# Substitutions in a helical minibinder against FliS

The target is FliS, a flagellar secretion chaperone from Bacillales: MTTNPYQKYQQTSINTATPAELTMMLYNGCLKFISIAKQAMEQGEVAKRNENMQKAQNIIQEFMVTLNQEVEISSDLLRIYDYVLRTLVDANTRNDLTALKEAESMIMDLRNTWKEMMLAQKKPQMVSSEQS

The starting binder is a 67-residue minibinder: MKTKEERFAEFMREARELLKEFHREVREVRRRGEENGSPEREVIREILALVIRFLRALLEAQRRHRQ

A model of the two together, with the target as the first chain:
Amino acid sequence: MTTNPYQKYQQTSINTATPAELTMMLYNGCLKFISIAKQAMEQGEVAKRNENMQKAQNIIQEFMVTLNQEVEISSDLLRIYDYVLRTLVDANTRNDLTALKEAESMIMDLRNTWKEMMLAQKKPQMVSSEQS
Amino acid sequence: MKTKEERFAEFMREARELLKEFHREVREVRRRGEENGSPEREVIREILALVIRFLRALLEAQRRHRQ
Repeated sequence: MTTNPYQKYQQTSINTATPAELTMMLYNGCLKFISIAKQAMEQGEVAKRNENMQKAQNIIQEFMVTLNQEVEISSDLLRIYDYVLRTLVDANTRNDLTALKEAESMIMDLRNTWKEMMLAQKKPQMVSSEQS
Repeated sequence: MKTKEERFAEFMREARELLKEFHREVREVRRRGEENGSPEREVIREILALVIRFLRALLEAQRRHRQ
């Protein structure tokens, strides 16, 4: 089977050289921390909010540090991640739920796109004997 | 009748055109944002939408040329 030159986008999968499933776990972890921080923000639990926002920010920073610059859209992704990181910091500092939901929405869109690309990579190897 | 090499070359041409259009659109979004004084949130939303559209188009092109 000939290696697909598109594969650098699938293997680096927007941001990193890490395995595809690890990247998905990191996206889901980031969204989980944001969800907990949202609830803490709504309930006035400042320490819980801070802890979970820091964890979410750490994941975004990791994505920015590990971004594969050989991917042609890496500068555009970095721009998006930088905005998301600054928005998370501002949302936490200002206790701004709207800003937090905005950052969450952007991360969710990226996660969903990554999932689409990961699933598409599996389809070329699908065994037809089990499917209609 | 197309060979694997011909399908690969067609995919590469399409991918290069998709990338050129993507970068053109990003430059335009940024230019309009500066010209109009748009909130950064709106500019980033547009760039994110362009990234997603590009990646989906690239995935669709890959699927067409693997057949």

## The site

Two binder helices lie against a mostly helical surface. Target I73, I80, M106, L110 and M117 form a hydrophobic stretch, bordered by charged D76, R79, R86, E102, D109 and E116. At one end sit target P5, Y6 and Y9, near the N-terminus, and A120.

All structures and binding outcomes here come from computation, and none is measured. Each variant is built on and compared with the reference, the best design up to that point. Substitutions always name binder residues.

## F11Y + M12Y + V51S

Predicted binding is much weaker. On the first helix, binder F11 rests against target P5 and Y6, and M12 against P5, but neither tyrosine keeps a consistent contact. On the second helix, V51S puts a hydroxyl near target I73 and I80. Both lost packing and a polar group in hydrophobic surroundings could contribute. The starting design remains the reference.

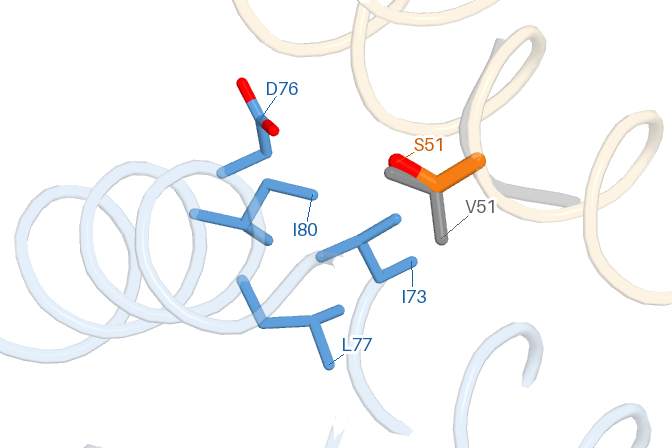
V51S beside target I73, D76, L77 and I80, with the old side chain gray, the new one orange and target residues blue. Here and below, any dashes link polar atoms that lie close in one sampled model; the text goes by what most predictions agree on, which may be fewer bonds.

## R45N + I47V + L48F

The predicted effect is strongly negative, and the variant is dropped. In the reference, binder R45 forms salt bridges with target E102 and D109, I47 meets I80, and L48 lies against I80, M106 and L110. The substitutions remove a charge and reshape the hydrophobic center together. The variant cannot be placed reliably on the target, so no new contacts are available to explain the loss.

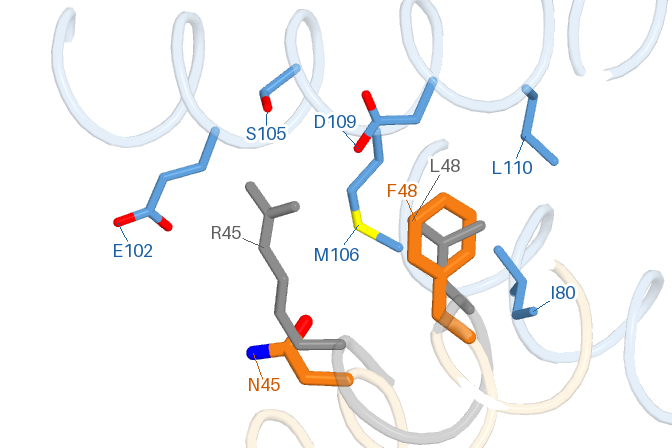
L48F and R45N with target I80, E102, S105, M106, D109 and L110.

## M12E + F22Y + L59A

Predicted affinity increases. Binder Y22 keeps the phenylalanine's contacts with target I73 and D76 and adds a hydrogen bond to D76. Tyrosine suits such a boundary, offering a ring to the hydrocarbon and a hydroxyl to the carboxylate. Binder R30 also gains a salt bridge with D76, while E12 and A59 only graze the target.

The polar contacts at D76 are a plausible cause, although no substitution is isolated. All three are carried forward in the new reference.

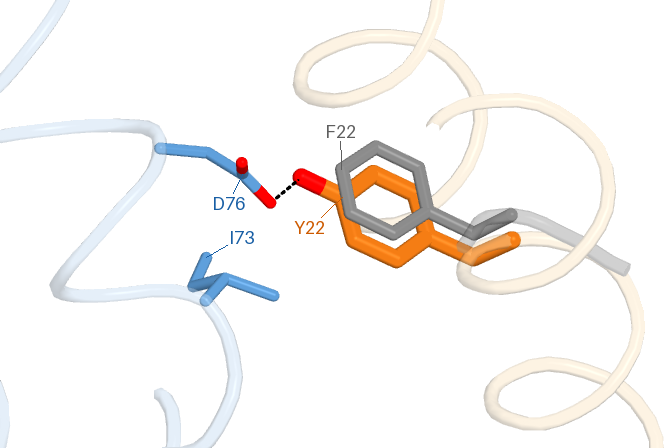
F22Y beside target I73 and D76.

## R63I

Predicted binding is essentially unchanged. Near the end of the second helix, isoleucine settles against target A120, which the arginine only brushes, and binder R66 gains a hydrogen bond to the backbone of target K123. These peripheral additions appear to matter little, and R63 stays.

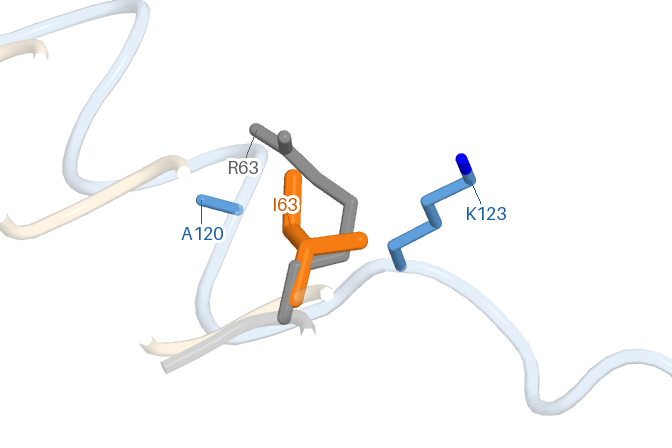
R63I with target A120 and K123.

## I52L + R63N + R66L

The modelled interaction stays about as strong. Binder L52 keeps the isoleucine's contacts with target D109 and T113 and also reaches L110. N63 and L66, like the arginines they replace, hardly engage the target. Exchanging similar hydrophobic side chains and altering the rim brings no evident advantage, so the reference stands.

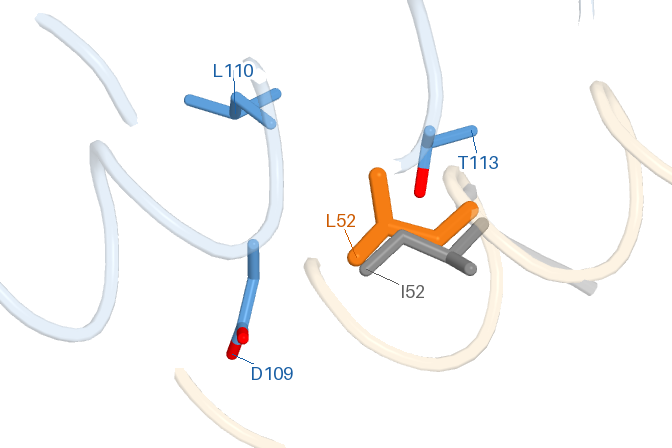
I52L beside target D109, L110 and T113.

## R30N + L48F + R63W

The predicted effect is neutral. Binder N30 gives up the salt bridge with target D76, but replaces a like-charge approach to target R79 with a hydrogen bond. F48 covers the leucine's patch plus D109, and W63 meets target K123. Meanwhile, binder I44 loses I80 and M106.

Gains and losses may cancel, and nothing is kept. Phenylalanine can evidently fit at 48 in this setting, so its size alone is a poor explanation for the R45N + I47V + L48F result.

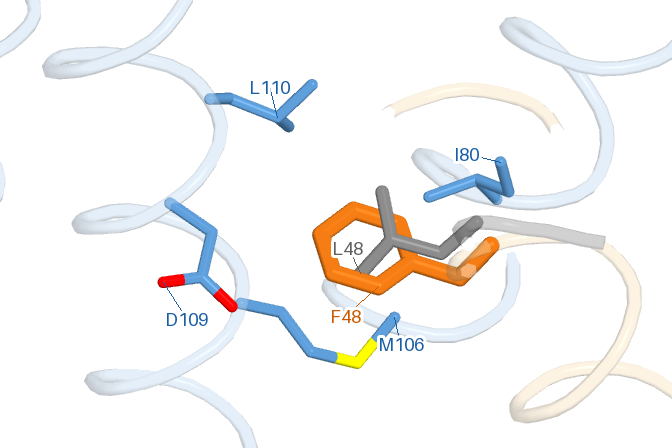
L48F among target I80, M106, D109 and L110.

## E12I + R30M + E40D

This combination is predicted to weaken binding and is set aside. Binder I12 gains contact with target Y6, and D40 retains the glutamate's contacts with Y83 and R86. M30 lies along target R79 but cannot form a salt bridge with D76.

Unlike N30, methionine offers no hydrogen bond in exchange, which may matter. The shorter aspartate might also pair less comfortably with R86, but the contacts do not settle the cause.

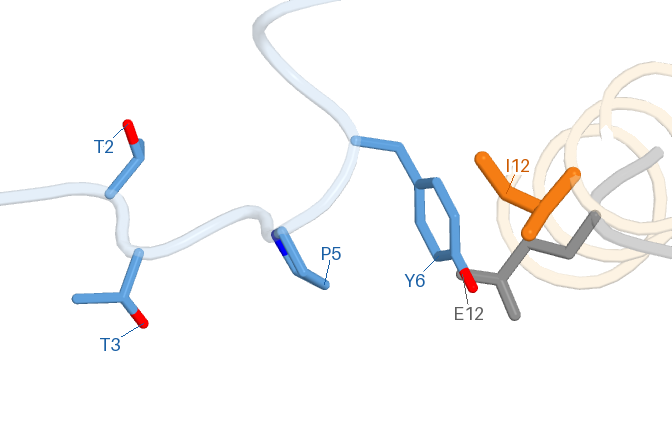
E12I near target T2, T3, P5 and Y6.

## R66S

Predicted affinity holds about level. Binder R66, next to the C-terminus, only skims target Q121, and serine makes no lasting contact. The arginine seems to contribute little in this reference, though removing it gains nothing and it is retained.

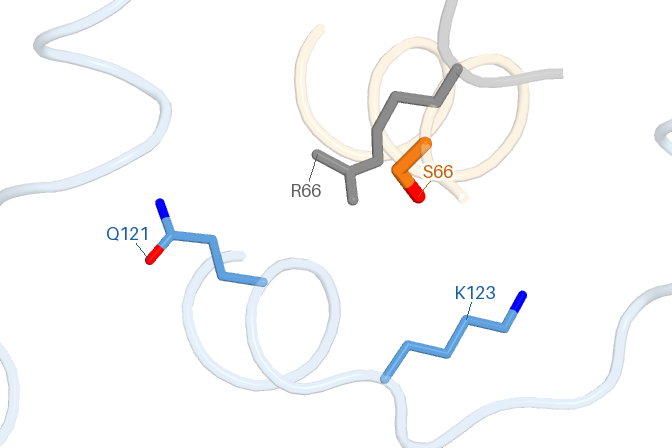
R66S with target Q121 and K123.

## E12R + E40K + R63K

The modelled interaction gets much weaker. Binder E40 forms a salt bridge with target R86 and leans on Y83, whereas K40 loses both and brings a positive charge close to R86. R12 finds no stable partner, K63 meets target A120, and binder F11 and I44 lose Y6 and M106, respectively.

Turning attraction into repulsion at 40 is the likeliest cause, though the other substitutions may contribute. The variant is discarded.

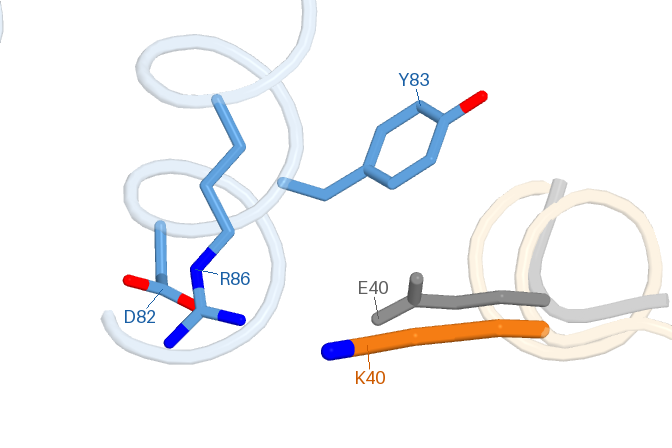
E40K beside target D82, Y83 and R86.

## K4P

There is no clear change in predicted binding. Neither residue engages the target from position 4, and proline is often tolerated at the start of a helix. Binder F54 and L55 lose contact with target Y9 without apparent cost. K4 stays.

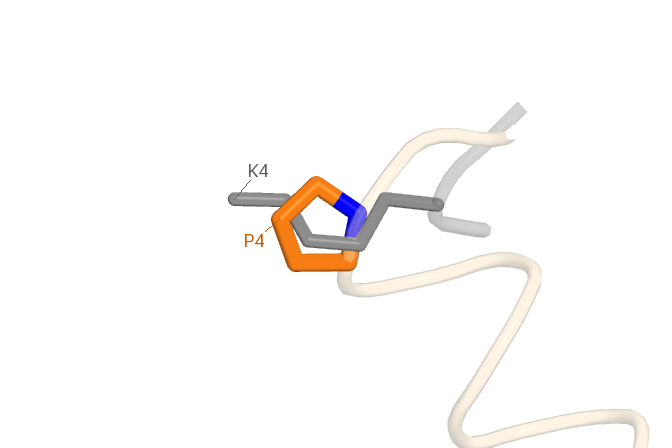
K4P, with no target residue close enough to be drawn.

## R64K

The predicted effect is negligible. This substitution preserves the positive charge at a position where neither side chain holds on to the target, so little change is unsurprising. It is not adopted.

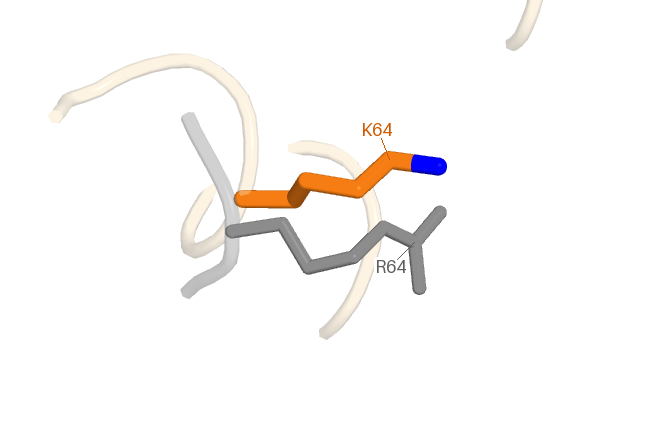
R64K, with no target residue near enough to appear.

## F11W

Predicted binding remains much the same. Tryptophan at binder position 11 rests against target Y6 just as phenylalanine does. The larger ring fits but finds no additional partner, and F11 is kept.

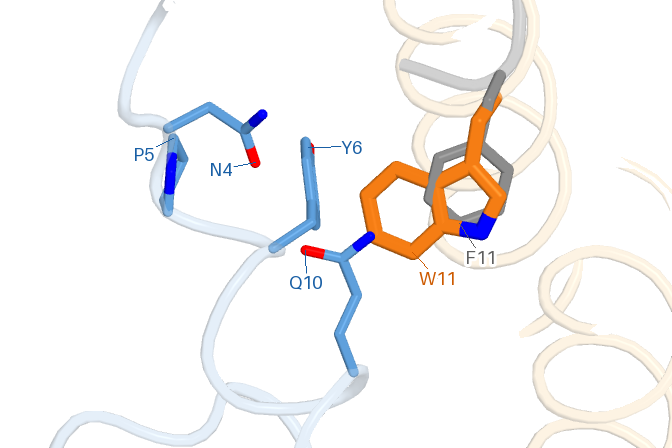
F11W near target N4, P5, Y6 and Q10.

## R45T

Predicted affinity barely moves. Binder R45 forms salt bridges with target E102 and D109 and touches M106, while threonine keeps only a glancing contact with M106. Exposed salt bridges often yield little net energy because water competes for the charges, which may apply here. R45 stays, although its charge appears dispensable.

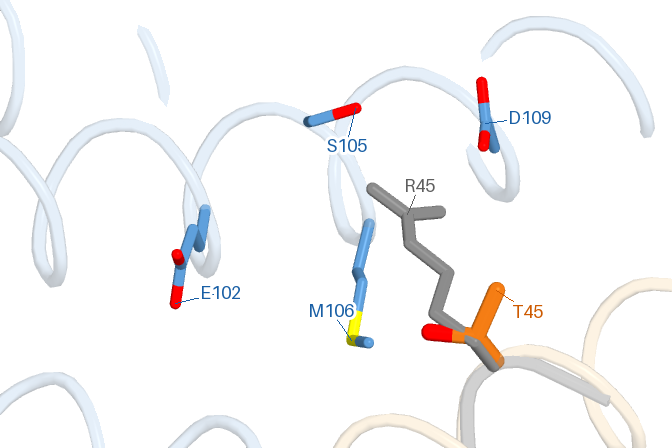
R45T with target E102, S105, M106 and D109.

## F8Y + V51I + L55I

The modelled interaction is neither clearly stronger nor weaker. Binder I51 makes fuller contact than valine with target D76 and L77. I55 keeps T113 and M117 but trades Y9 and I73 for W114, and Y8 loses the phenylalanine's contact with N4. The hydrophobic face seems to accommodate this repacking without profiting from it, so the reference is unchanged.

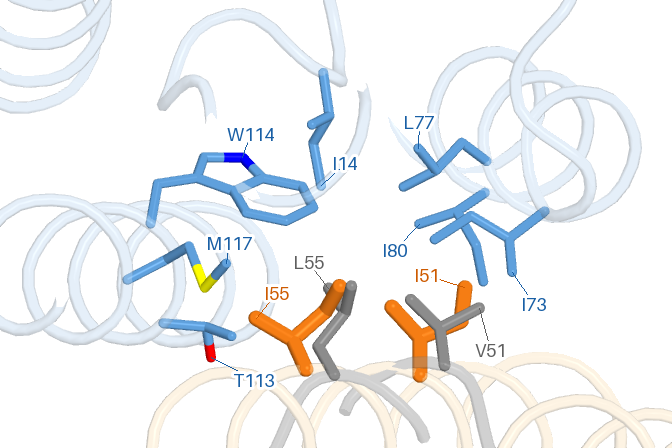
L55I and V51I among target I73, L77, I80, T113, W114 and M117.

## I44L

Predicted binding is weaker. Binder I44 reaches target R79, I80, Y83 and M106, while leucine keeps only R79 and Y83. The two residues are the same size, but isoleucine branches closer to the backbone, which probably fits this spot better.

The same contacts with I80 and M106 disappear in R30N + L48F + R63W without a net penalty, perhaps because F48 compensates there. I44 is retained.

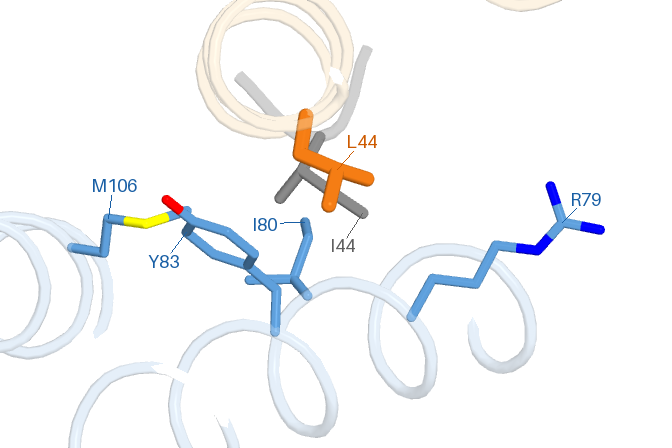
I44L against target R79, I80, Y83 and M106.

## F8S + F54L + Q62S

Predicted affinity is roughly unchanged. Binder F8 touches target N4 and Q62 grazes it, but neither serine has a regular partner. L54 loses target Y9 and only just reaches I73, and the salt bridge from binder R30 to D76 disappears. The contacts do not explain why these losses cost so little. None of the substitutions is kept.

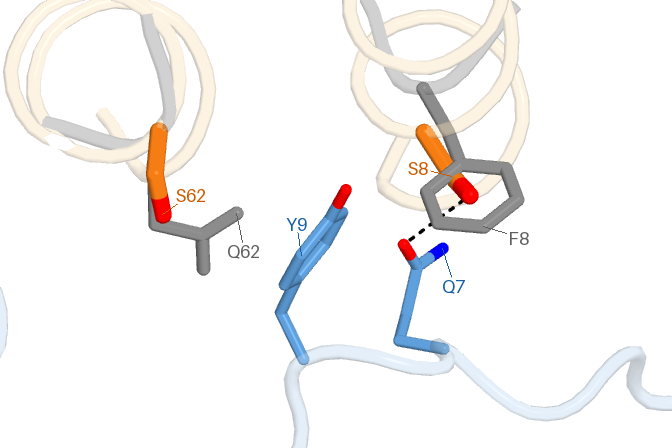
F8S and Q62S near target Q7 and Y9, with the old binder laid onto the new pose.

## Q62W

This substitution is predicted to strengthen binding. Binder Q62 makes only slight contact with target N4. Tryptophan lies against N4, P5, Y6 and A120 and forms a hydrogen bond to the A120 backbone. Binder F8 and F11 also gain contacts with target T3 and Y9, respectively.

The broad indole ring, which carries a hydrogen-bond donor, probably helps by bridging the target's N-terminal segment and the helix bearing A120. Q62W is carried forward.

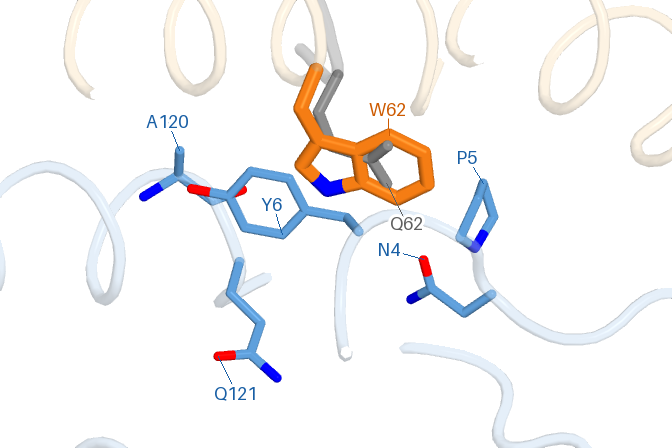
Q62W among target N4, P5, Y6, A120 and Q121.

## The final design

The best design carries M12E + F22Y + L59A + Q62W. Its predicted binding is much stronger than that of the starting binder, and its interface is modelled with confidence.

Final sequence: MKTKEERFAEFEREARELLKEYHREVREVRRRGEENGSPEREVIREILALVIRFLRALAEAWRRHRQ

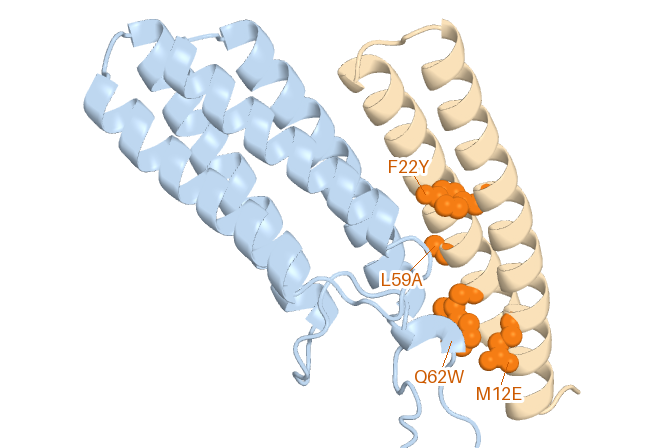
The whole final complex, with the target pale blue, the binder pale orange and side chains that differ from the start as orange spheres.

## What FliS wants from a binder

The predictions favor a hydrophobic second helix, with binder I44, I47, L48, V51 and L55 covering the stretch from target I80 and M106 to I73 and M117. Isoleucine is preferred to leucine at 44, while 48, 51, 52 and 55 accept some hydrophobic alternatives in the combinations tried.

The clearest single gain is tryptophan at binder 62, spanning target N4, P5, Y6 and A120. Nearby, phenylalanine or tryptophan at 11 suits Y6. Tyrosine at 22 facing target D76 and glutamate at 40 facing R86 are also favored, though that evidence comes from combined substitutions.

The predictions argue against leucine at 44 and, less directly, against a positive charge at 40 or a small polar residue at 51. The substitutions tried at binder 4, 63, 64 and 66 offer no evident benefit, and the salt bridges from R45 appear optional.